The starting design was an antibody Fv directed at a YcfA family protein from Bacteria candidate phyla, or possibly one domain of it. All structures and effects on binding described here are computed estimates, presumably sensible but never measured.

Target: MKLPPSAKNITARRLISALKRDGFHLTTGRRGVLLFRHPDGRKVEVHFHHSGQTFPPKTLKAMIEDAAWTIEDLKRLKLIP

Starting design: VH: EVQLVQSGAEVKKPGASVKVSCKASGYDFTISTIYWVRQAPGQGLEWIGEIATLARITNFNEKFKSRATLTVDTSTSTAYLELSSLRSEDTAVYYCARDVAKGYWGQGTLVTVSS VL: DIQMTQSPSSLSASVGDRVTITCKASQNVKSGVAWFQQKPGKAPKGLIRSATVLLSGVPSRFSGSGSGTDFTLTISSLQPEDFATYYCQQVYNPPYTFGQGTKVEIK

Predicted structure:
């Protein structure tokens, strides 16, 4: 998947909120390390030090792939304009 | 592109342990779940367990829980399955896979347990 | 544990046939089903995730349907490369059990 430049501005807070809106449930969490699961088998791990941080491109891409999100999903979830 | 490359075939005696490696490339290994499956000769697929690589959270099929250990080494992007107290019925091809993507499997590692 | 029961356990078909394989879960797994193809001596290959979603690179003649407990993999027009064993797997709740497999053989 090719991510638009605006995706690099996605913060941990916004990513976590989008996961919850898309039906993922937090199954475990310790400081800065969260594991989200979806009833359809999808799983996304999120690591952050601060809720306002963004992610390296390779890390962001892997999380989006694990969420199985398309560009249209990113727009629907208000992660990109 | 995503690749999962496993260690070579092993021959073990009953009671021994085996450790199978699965080296990942082409994606951020540190935040993805790896799961393990085996297939005895002529038989179907059997899920062994999974490890969330970042959280280090494991889930196991109860059948293997007492004998199986799943670990990861993020510095080498490698996942490991260790199975102890081997029996002849543990003879199988062992596979690793990147979880949710389902399309990325290792090539398999034959483990033969015989006296 | 959630059990996955496939039917049939084997079938014979000709090139061009429509093939339907079913998988029944012992409990509601919503859309948490994946389908795999495996040829002798090779690793399984993913076909479908989330019961209905085709994986990248999988031919459009493959489709999945169902939710809850009853799931179907369909091959609309069987090709020579489709003779293989097919597995369903529930991925809703650990342990993530597989069906016993369906062998599709040339008639």
């Amino acid at each position: 998947m090719k991510l638009p430049p605006s995706a690099k501005n996605i913060t941990a807070r916004r990513l976590i909120s989008a996961l919850k809106r898309d039906g993922f449930h937090l199954t475990t969490g310790r400081r800065g390390v969260l594991l989200f699961r979806h009833p359809d088998g999808r799983k996304v791990e999120v690591h952050f030090h601060h809720s306002g941080q963004t992610f390296p491109p390779k890390t962001l891409k892997a999380m989006i792939e694990d969420a199985a999100w398309t560009i249209e999903d990113l727009k629907r979830l208000k992660l990109i304009p | 592109e995503v690749q999962l490359v496993q260690s070579g075939a092993e021959v073990k005696k009953p009671g021994a342990s085996v450790k199978v490696s699965c080296k990942a490339s082409g994606y951020d290994f540190t935040i993805s779940t790896i799961y393990w499956v085996r297939q005895a000769p002529g038989q179907g697929l059997e899920w062994i367990g999974e490890i969330a690589t970042l959280a280090r959270i494991t889930n196991f099929n109860e059948k293997f829980k007492s004998r199986a250990t799943l670990t990861v080494d993020t510095s080498t992007s490698t996942a490991y399955l260790e199975l102890s107290s081997l029996r002849s019925e543990d003879t199988a091809v062992y596979y690793c896979a990147r979880d949710v993507a389902k399309g990325y499997w290792g090539q398999g590692t034959l483990v033969t347990v015989s006296s | 544990d959630i059990q996955m029961t496939q039917s049939p356990s084997s079938l014979s078909a000709s090139v061009g046939d429509r093939v339907t394989i079913t998988c029944k879960a012992s409990q509601n797994v919503k859309s948490g089903v994946a389908w795999f193809q495996q040829k002798p001596g090779k690793a399984p290959k993913g076909l479908i995730r989330s019961a209905t979603v085709l994986l990248s690179g999988v031919p459009s003649r493959f489709s999945g349907s169902g939710s809850g407990t009853d799931f179907t993999l369909t091959i609309s027009s069987l090709q020579p490369e489709d003779f293989a064993t097919y597995y369903c797997q529930q991925v809703y709740n650990p342990p993530y059990t597989f069906g016993q497999g369906t062998k599709v053989e040339i008639k």

Numbering runs sequentially along each chain, and binder residues are labelled VH or VL. In the starting model, CDR-H1 lay against a target helix, with VH D28 on K58 and T59, and VH I31 on T59, A62 and M63. CDR-H2 covered the target's strands, where the backbone of VH residues 53 to 55 hydrogen-bonded to E45. VH E50 formed salt bridges with target R37 and K43, and VH R98 with target E65 and D66. VL met the target loop around P39 and D40.

The first variant, VH S32->R with VH A55->G, left the modelled interface about as good as before. Where serine had only grazed the target, arginine reached A62 and formed a salt bridge with D66. The backbone hydrogen bond at VH 55 moved from target E45 to R30. VL gained contacts with target P39, but VH D28 lost T59, so gains and losses may have cancelled. The starting design remained the current lead.

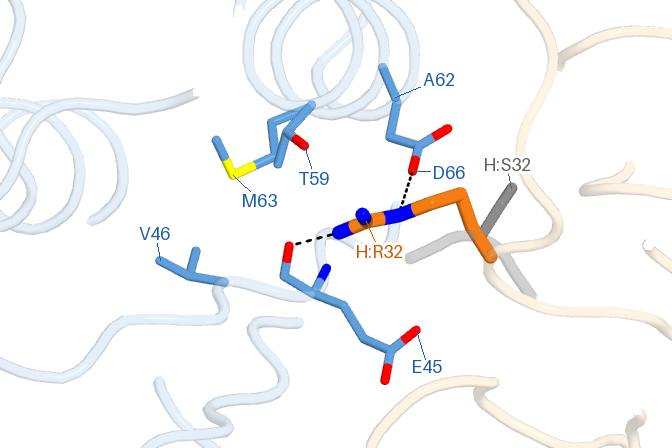
VH S32->R near target A62 and D66, with the old side chain gray, the new one orange and target residues blue. Here and below, any dashes link polar atoms that lie close in one sampled model; the text counts only contacts that most of the models share.

With VH V100->H, VL G32->D and VL R49->Y, the design was expected to be a much weaker binder. It could not be placed reliably on the target. Tyrosine removed a like-charge pairing with target R42, but aspartate put an acid near target D40, where glycine had barely made contact. Repulsion or crowding there is plausible. VH V100 had no stable contact to lose.

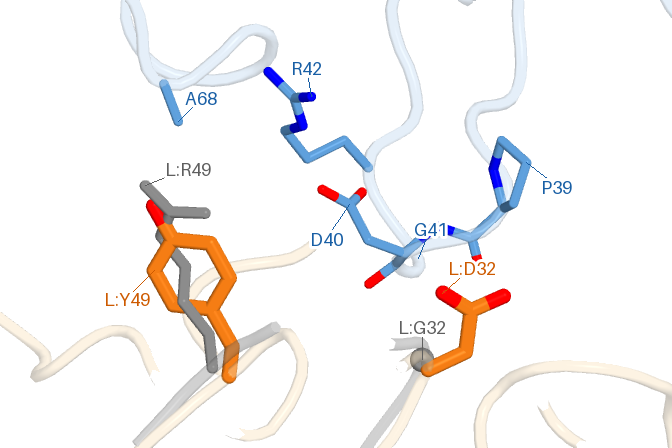
VL R49->Y and VL G32->D overlaid on the earlier pose, near target P39, D40 and R42.

Combining VH Y27->F with VH E50->R made the modelled interface deteriorate sharply. No dependable pose emerged. VH Y27 had only brushed target K58, whereas VH E50 had paired with both R37 and K43. A positive charge facing those two basic residues is the likelier cause, although neither swap was tested alone.

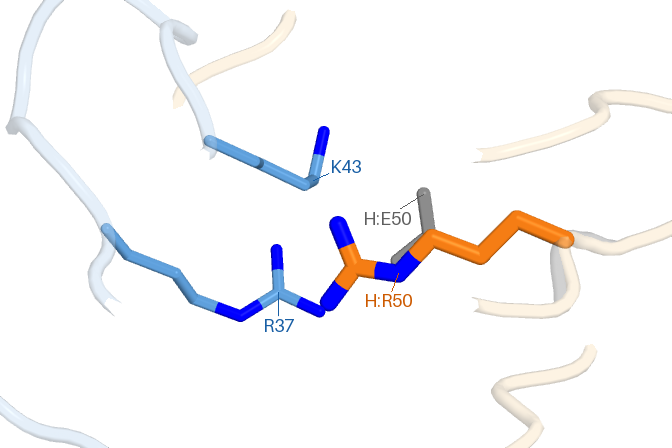
VH E50->R overlaid on the earlier pose, beside target R37 and K43.

VH I31->A with VH R98->H was also expected to be a far weaker binder. Its position on the target was uncertain. Alanine offers little of the surface that isoleucine had laid against target T59, A62 and M63. Histidine, short and mostly neutral, is a poor substitute for an arginine bridging target E65 and D66. Both swaps probably loosened the hold on the helix.

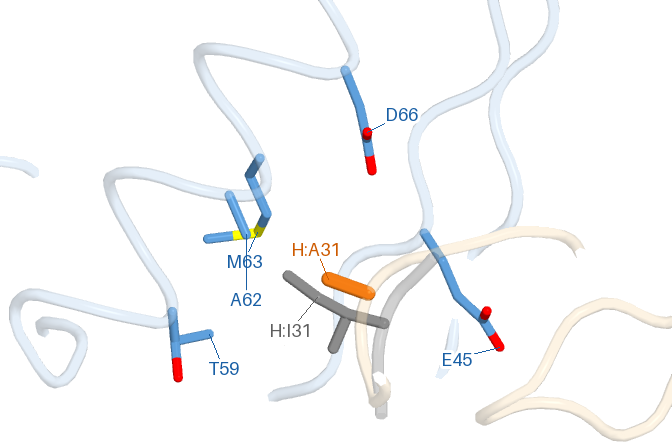
VH I31->A beside target T59, A62 and M63.

The modelled interface deteriorated severely with VH S32->K, VH D99->S and VL Y92->R. No convincing complex formed in the model. The swaps removed an acid near target K43, replaced the ring resting on target P39 and added two positive charges. Arginine had been tolerated at VH 32, so a basic residue there seems an insufficient explanation.

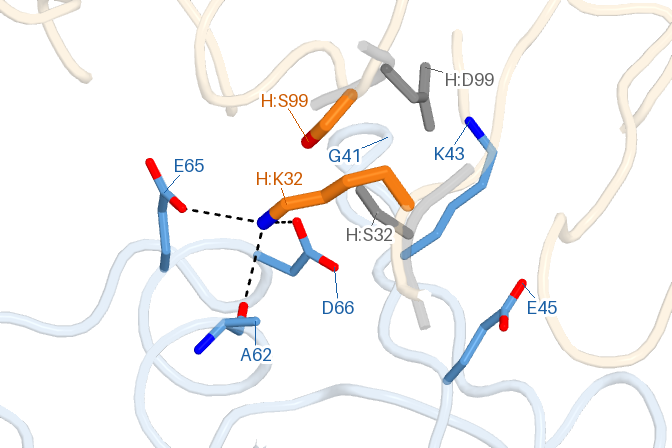
VH S32->K and VH D99->S near target K43, E45 and D66.

VH L54->K, VL S50->H and VL V91->E together gave what was expected to be a much weaker binder. Again the pose was unresolved. Leucine had packed against target V33, E45 and H47, serine had hydrogen-bonded to D40, and valine had rested on G41. Putting charges at two nonpolar contacts and a ring in place of a small hydrogen-bond donor could each have been costly.

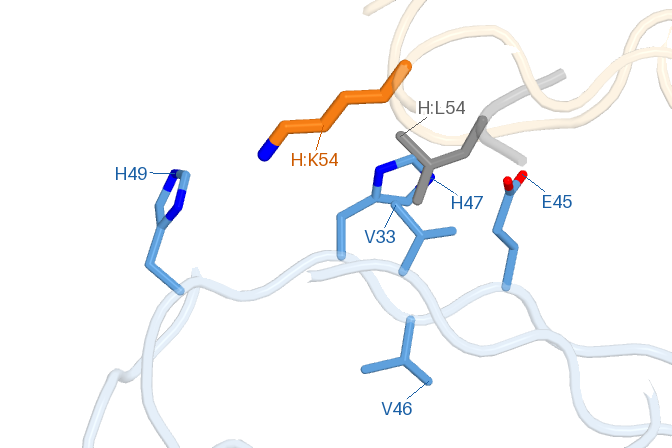
VH L54->K beside target V33, E45 and H47.

Under VH Y27->F and VL G32->E, the modelled interface deteriorated drastically. No reliable pose was found. This second acid at VL 32 again suggested a conflict with target D40. However, both variants containing VH Y27->F had also fared badly, so loss of the tyrosine hydroxyl could not be excluded.

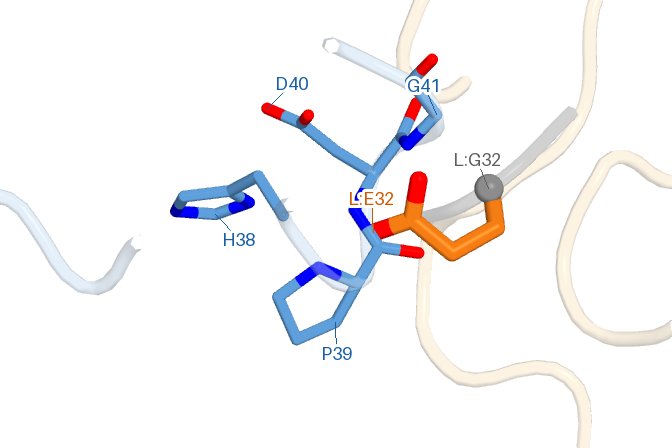
VL G32->E overlaid on the earlier pose, near target P39, D40 and G41.

The variant carrying VH I31->V, VH I57->E and VL V91->L was expected to be a much stronger binder. Isoleucine at VH 57 had simply packed against target T28, while glutamate hydrogen-bonded to it and formed a salt bridge with R37. Valine at VH 31 kept only target T59, and leucine at VL 91 made just glancing contact with the loop. VH R98 also gained a hydrogen bond to the backbone of target A62. The new charge pair is the most evident explanation, though it was not isolated. This variant became the current lead.

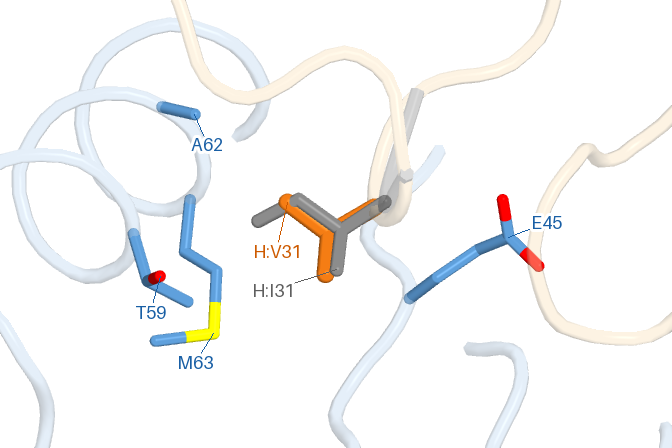
VH I31->V beside target T59, A62 and M63.

Adding VH A101->R and VH K102->T caused the modelled interface to deteriorate. Lysine had hydrogen-bonded to the backbone of target E65, and threonine made no lasting contact. Arginine, replacing an alanine clear of the target, only skimmed E65. VL Y96 also lost a hydrogen bond to target K43.

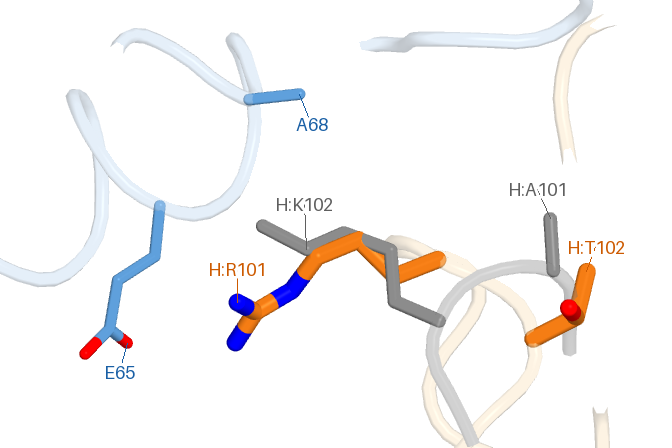
VH A101->R and VH K102->T near target E65 and A68.

VH T53->I with VL V53->I made no appreciable difference to the modelled interface. VH 53 bonded to target E45 through its backbone, which isoleucine could do equally well. VL 53 stayed away from the target with either side chain.

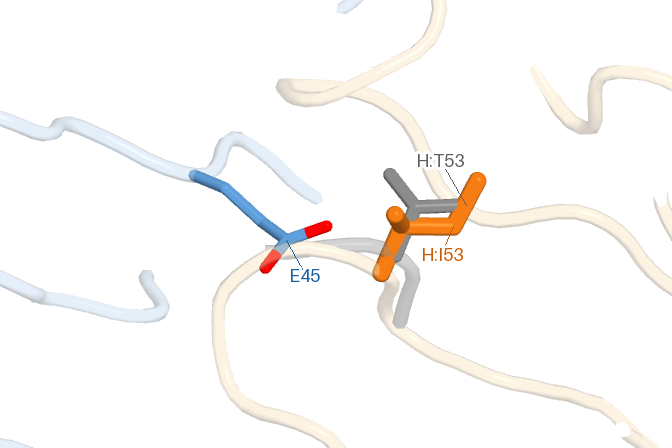
VH T53->I beside target E45.

Pairing VH T53->I with VH V100->G likewise left predicted binding about level. The backbone bond to target E45 persisted, and neither residue at VH 100 engaged the target steadily. VH Y35 lost a hydrogen bond to target K43 at no evident cost. The current lead was kept.

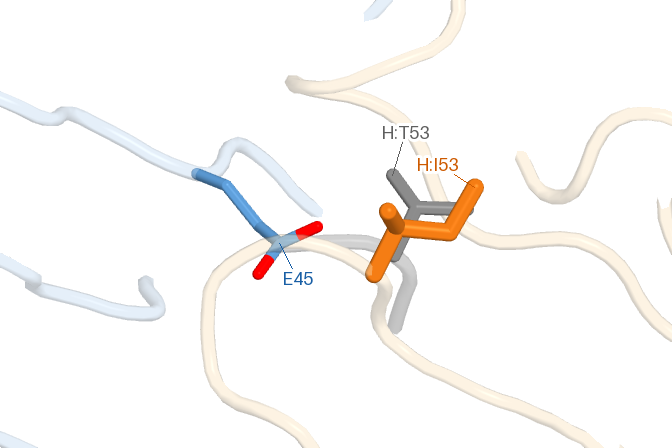
VH T53->I and target E45 in the variant that also carried VH V100->G.

VH V100->G, VH A101->R and VH K102->T in combination were expected to yield a weaker binder. Glycine made no steady contact. Arginine now reached target G41 and R42, bonding to the G41 backbone, but brought its charge close to K43. VH Y35 and VL Y96 both lost their hydrogen bonds to that lysine, and threonine gave up the bond to target E65. These costs apparently outweighed the added packing.

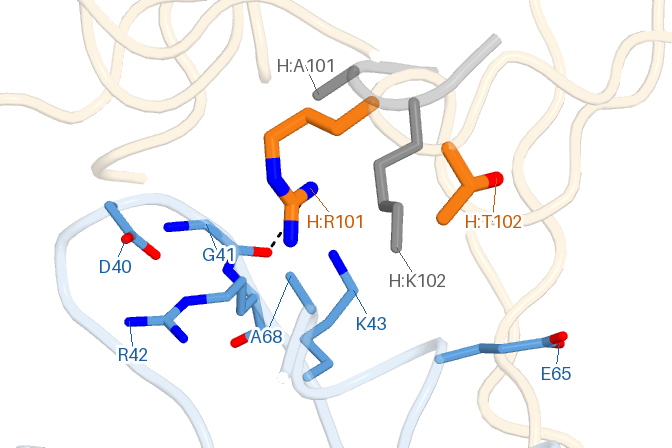
VH A101->R and VH K102->T near target G41, R42, K43 and E65.

With VH Y35->A and VH L54->M, the modelled interface improved. Alanine gave up the tyrosine's hydrogen bond to target K43, while methionine kept the V33 contact and the backbone bond to E45 but packed less widely than leucine. The gain appeared elsewhere: VH V31 moved from target T59 onto A62 and E45, forming a backbone-to-backbone hydrogen bond with E45. The swaps may have let CDR-H1 settle against the strand. Both were carried into the current lead.

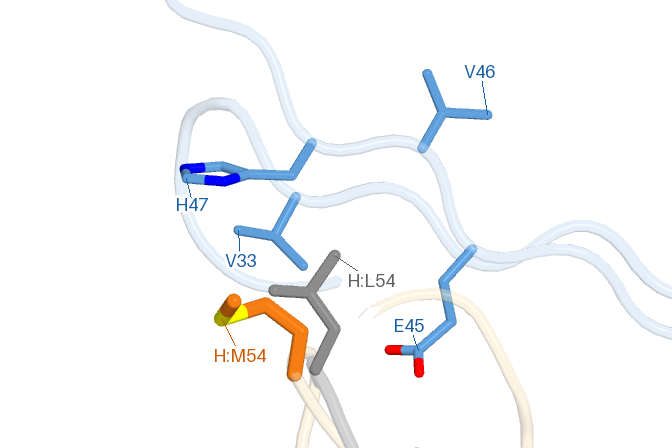
VH L54->M beside target V33, E45 and H47.

VH Y27->Q plus VH S32->P was expected to be a weaker binder. Glutamine lost the tyrosine's light contact with the helix. Proline packed against target K43, V44, E45 and D66, but could not make the hydrogen bond that serine now formed with D66. VH V31 lost its backbone bond to target E45 and VH D28 let go of T59, suggesting that CDR-H1 had been displaced.

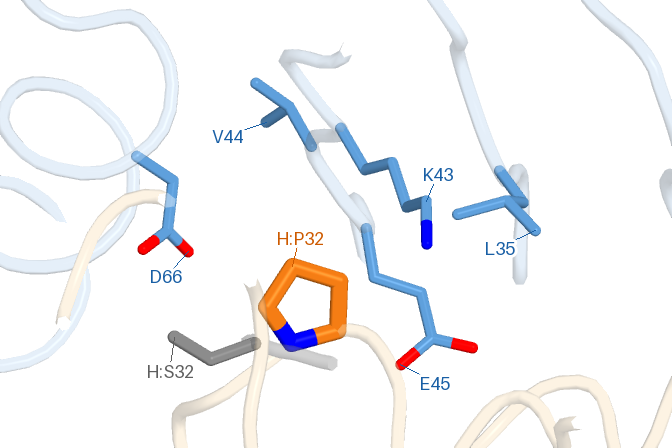
VH S32->P among target K43, V44, E45 and D66.

The modelled interface improved when VH V100->G and VH K102->T were introduced. Glycine lay lightly against target G41, R42 and K43, where valine had made no steady contact. Threonine packed against target E65, without the lysine's backbone bond or D66 contact. VH D99 gained a salt bridge with target K43, perhaps because glycine let CDR-H3 fit more closely. The earlier setback with this pair had included VH A101->R, which casts suspicion on the arginine, although the background also differed. This variant became the current lead.

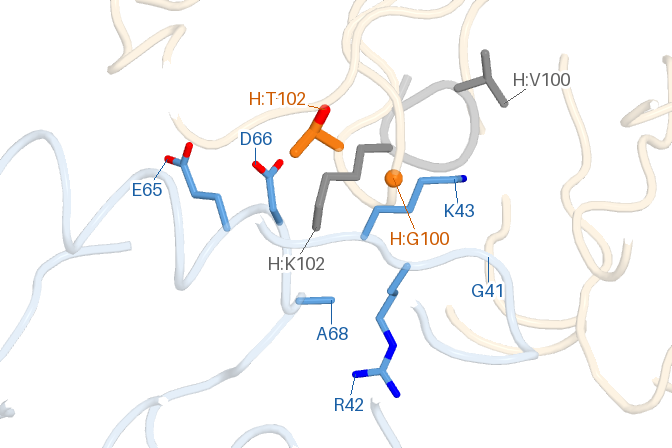
VH K102->T and VH V100->G near target G41, R42, K43 and E65.

VH D99->F with VH A101->R was expected to be a far weaker binder. Phenylalanine abolished the salt bridge with target K43 and scarcely reached D66. Arginine kept alanine's contact with target A68 and gained a backbone bond to E65, but left R42. VH T30 also lost target H47. The missing charge pair probably mattered, though the two swaps were not separated.

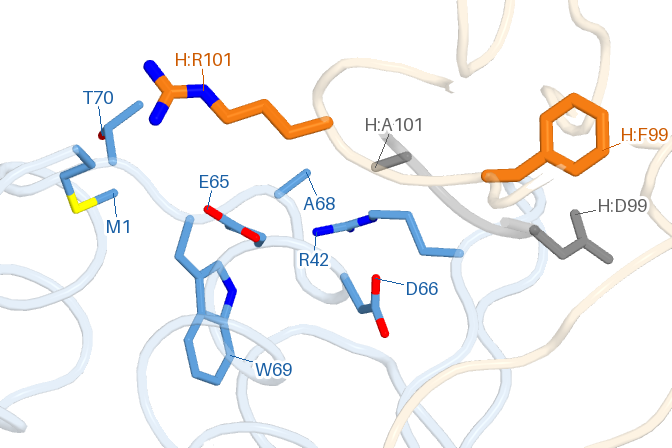
VH A101->R and VH D99->F near target R42, E65, D66 and A68.

The best design overall carried VH I31->V, Y35->A, L54->M, I57->E, V100->G and K102->T, together with VL V91->L. It was modelled with confidence and was expected to be a much stronger binder than the starting design.

Final design: VH: EVQLVQSGAEVKKPGASVKVSCKASGYDFTVSTIAWVRQAPGQGLEWIGEIATMARETNFNEKFKSRATLTVDTSTSTAYLELSSLRSEDTAVYYCARDGATGYWGQGTLVTVSS VL: DIQMTQSPSSLSASVGDRVTITCKASQNVKSGVAWFQQKPGKAPKGLIRSATVLLSGVPSRFSGSGSGTDFTLTISSLQPEDFATYYCQQLYNPPYTFGQGTKVEIK

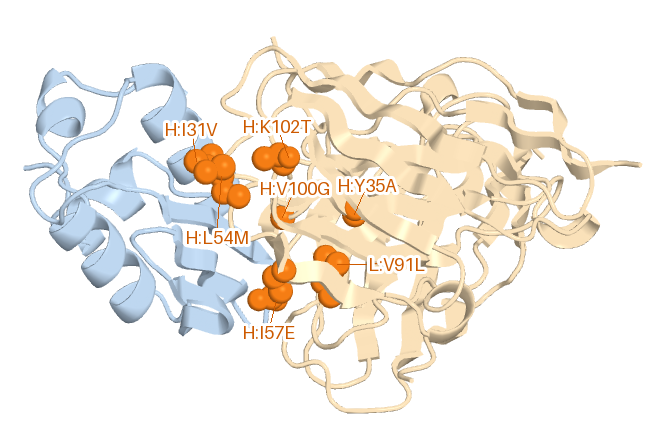
The final complex, with the target pale blue, the binder pale orange and side chains that differ from the start as orange spheres.

The predictions favored a binder that matched the target's charges: acids at VH 50, 57 and 99 facing target R37 and K43, and arginine at VH 98 facing E65 and D66. Target E45 was held largely by backbone hydrogen bonds from VH 31 and VH 53 to 55, with medium-sized nonpolar side chains at VH 31 and 54 packing nearby. VH D28 and S32 bonded to the helix, and small residues at VH 100 to 102 suited the final fit. VL S50, Y92 and Y96 engaged target D40, P39 and R37, respectively.

Because swaps were made in groups, the cautions are inferences. The predictions disfavored removing or reversing the charge pairs, placing an acid at VL 32 near target D40, and putting arginine at VH 101 or proline at VH 32. Every variant that replaced VH Y27 also fared worse, so they favored keeping that tyrosine.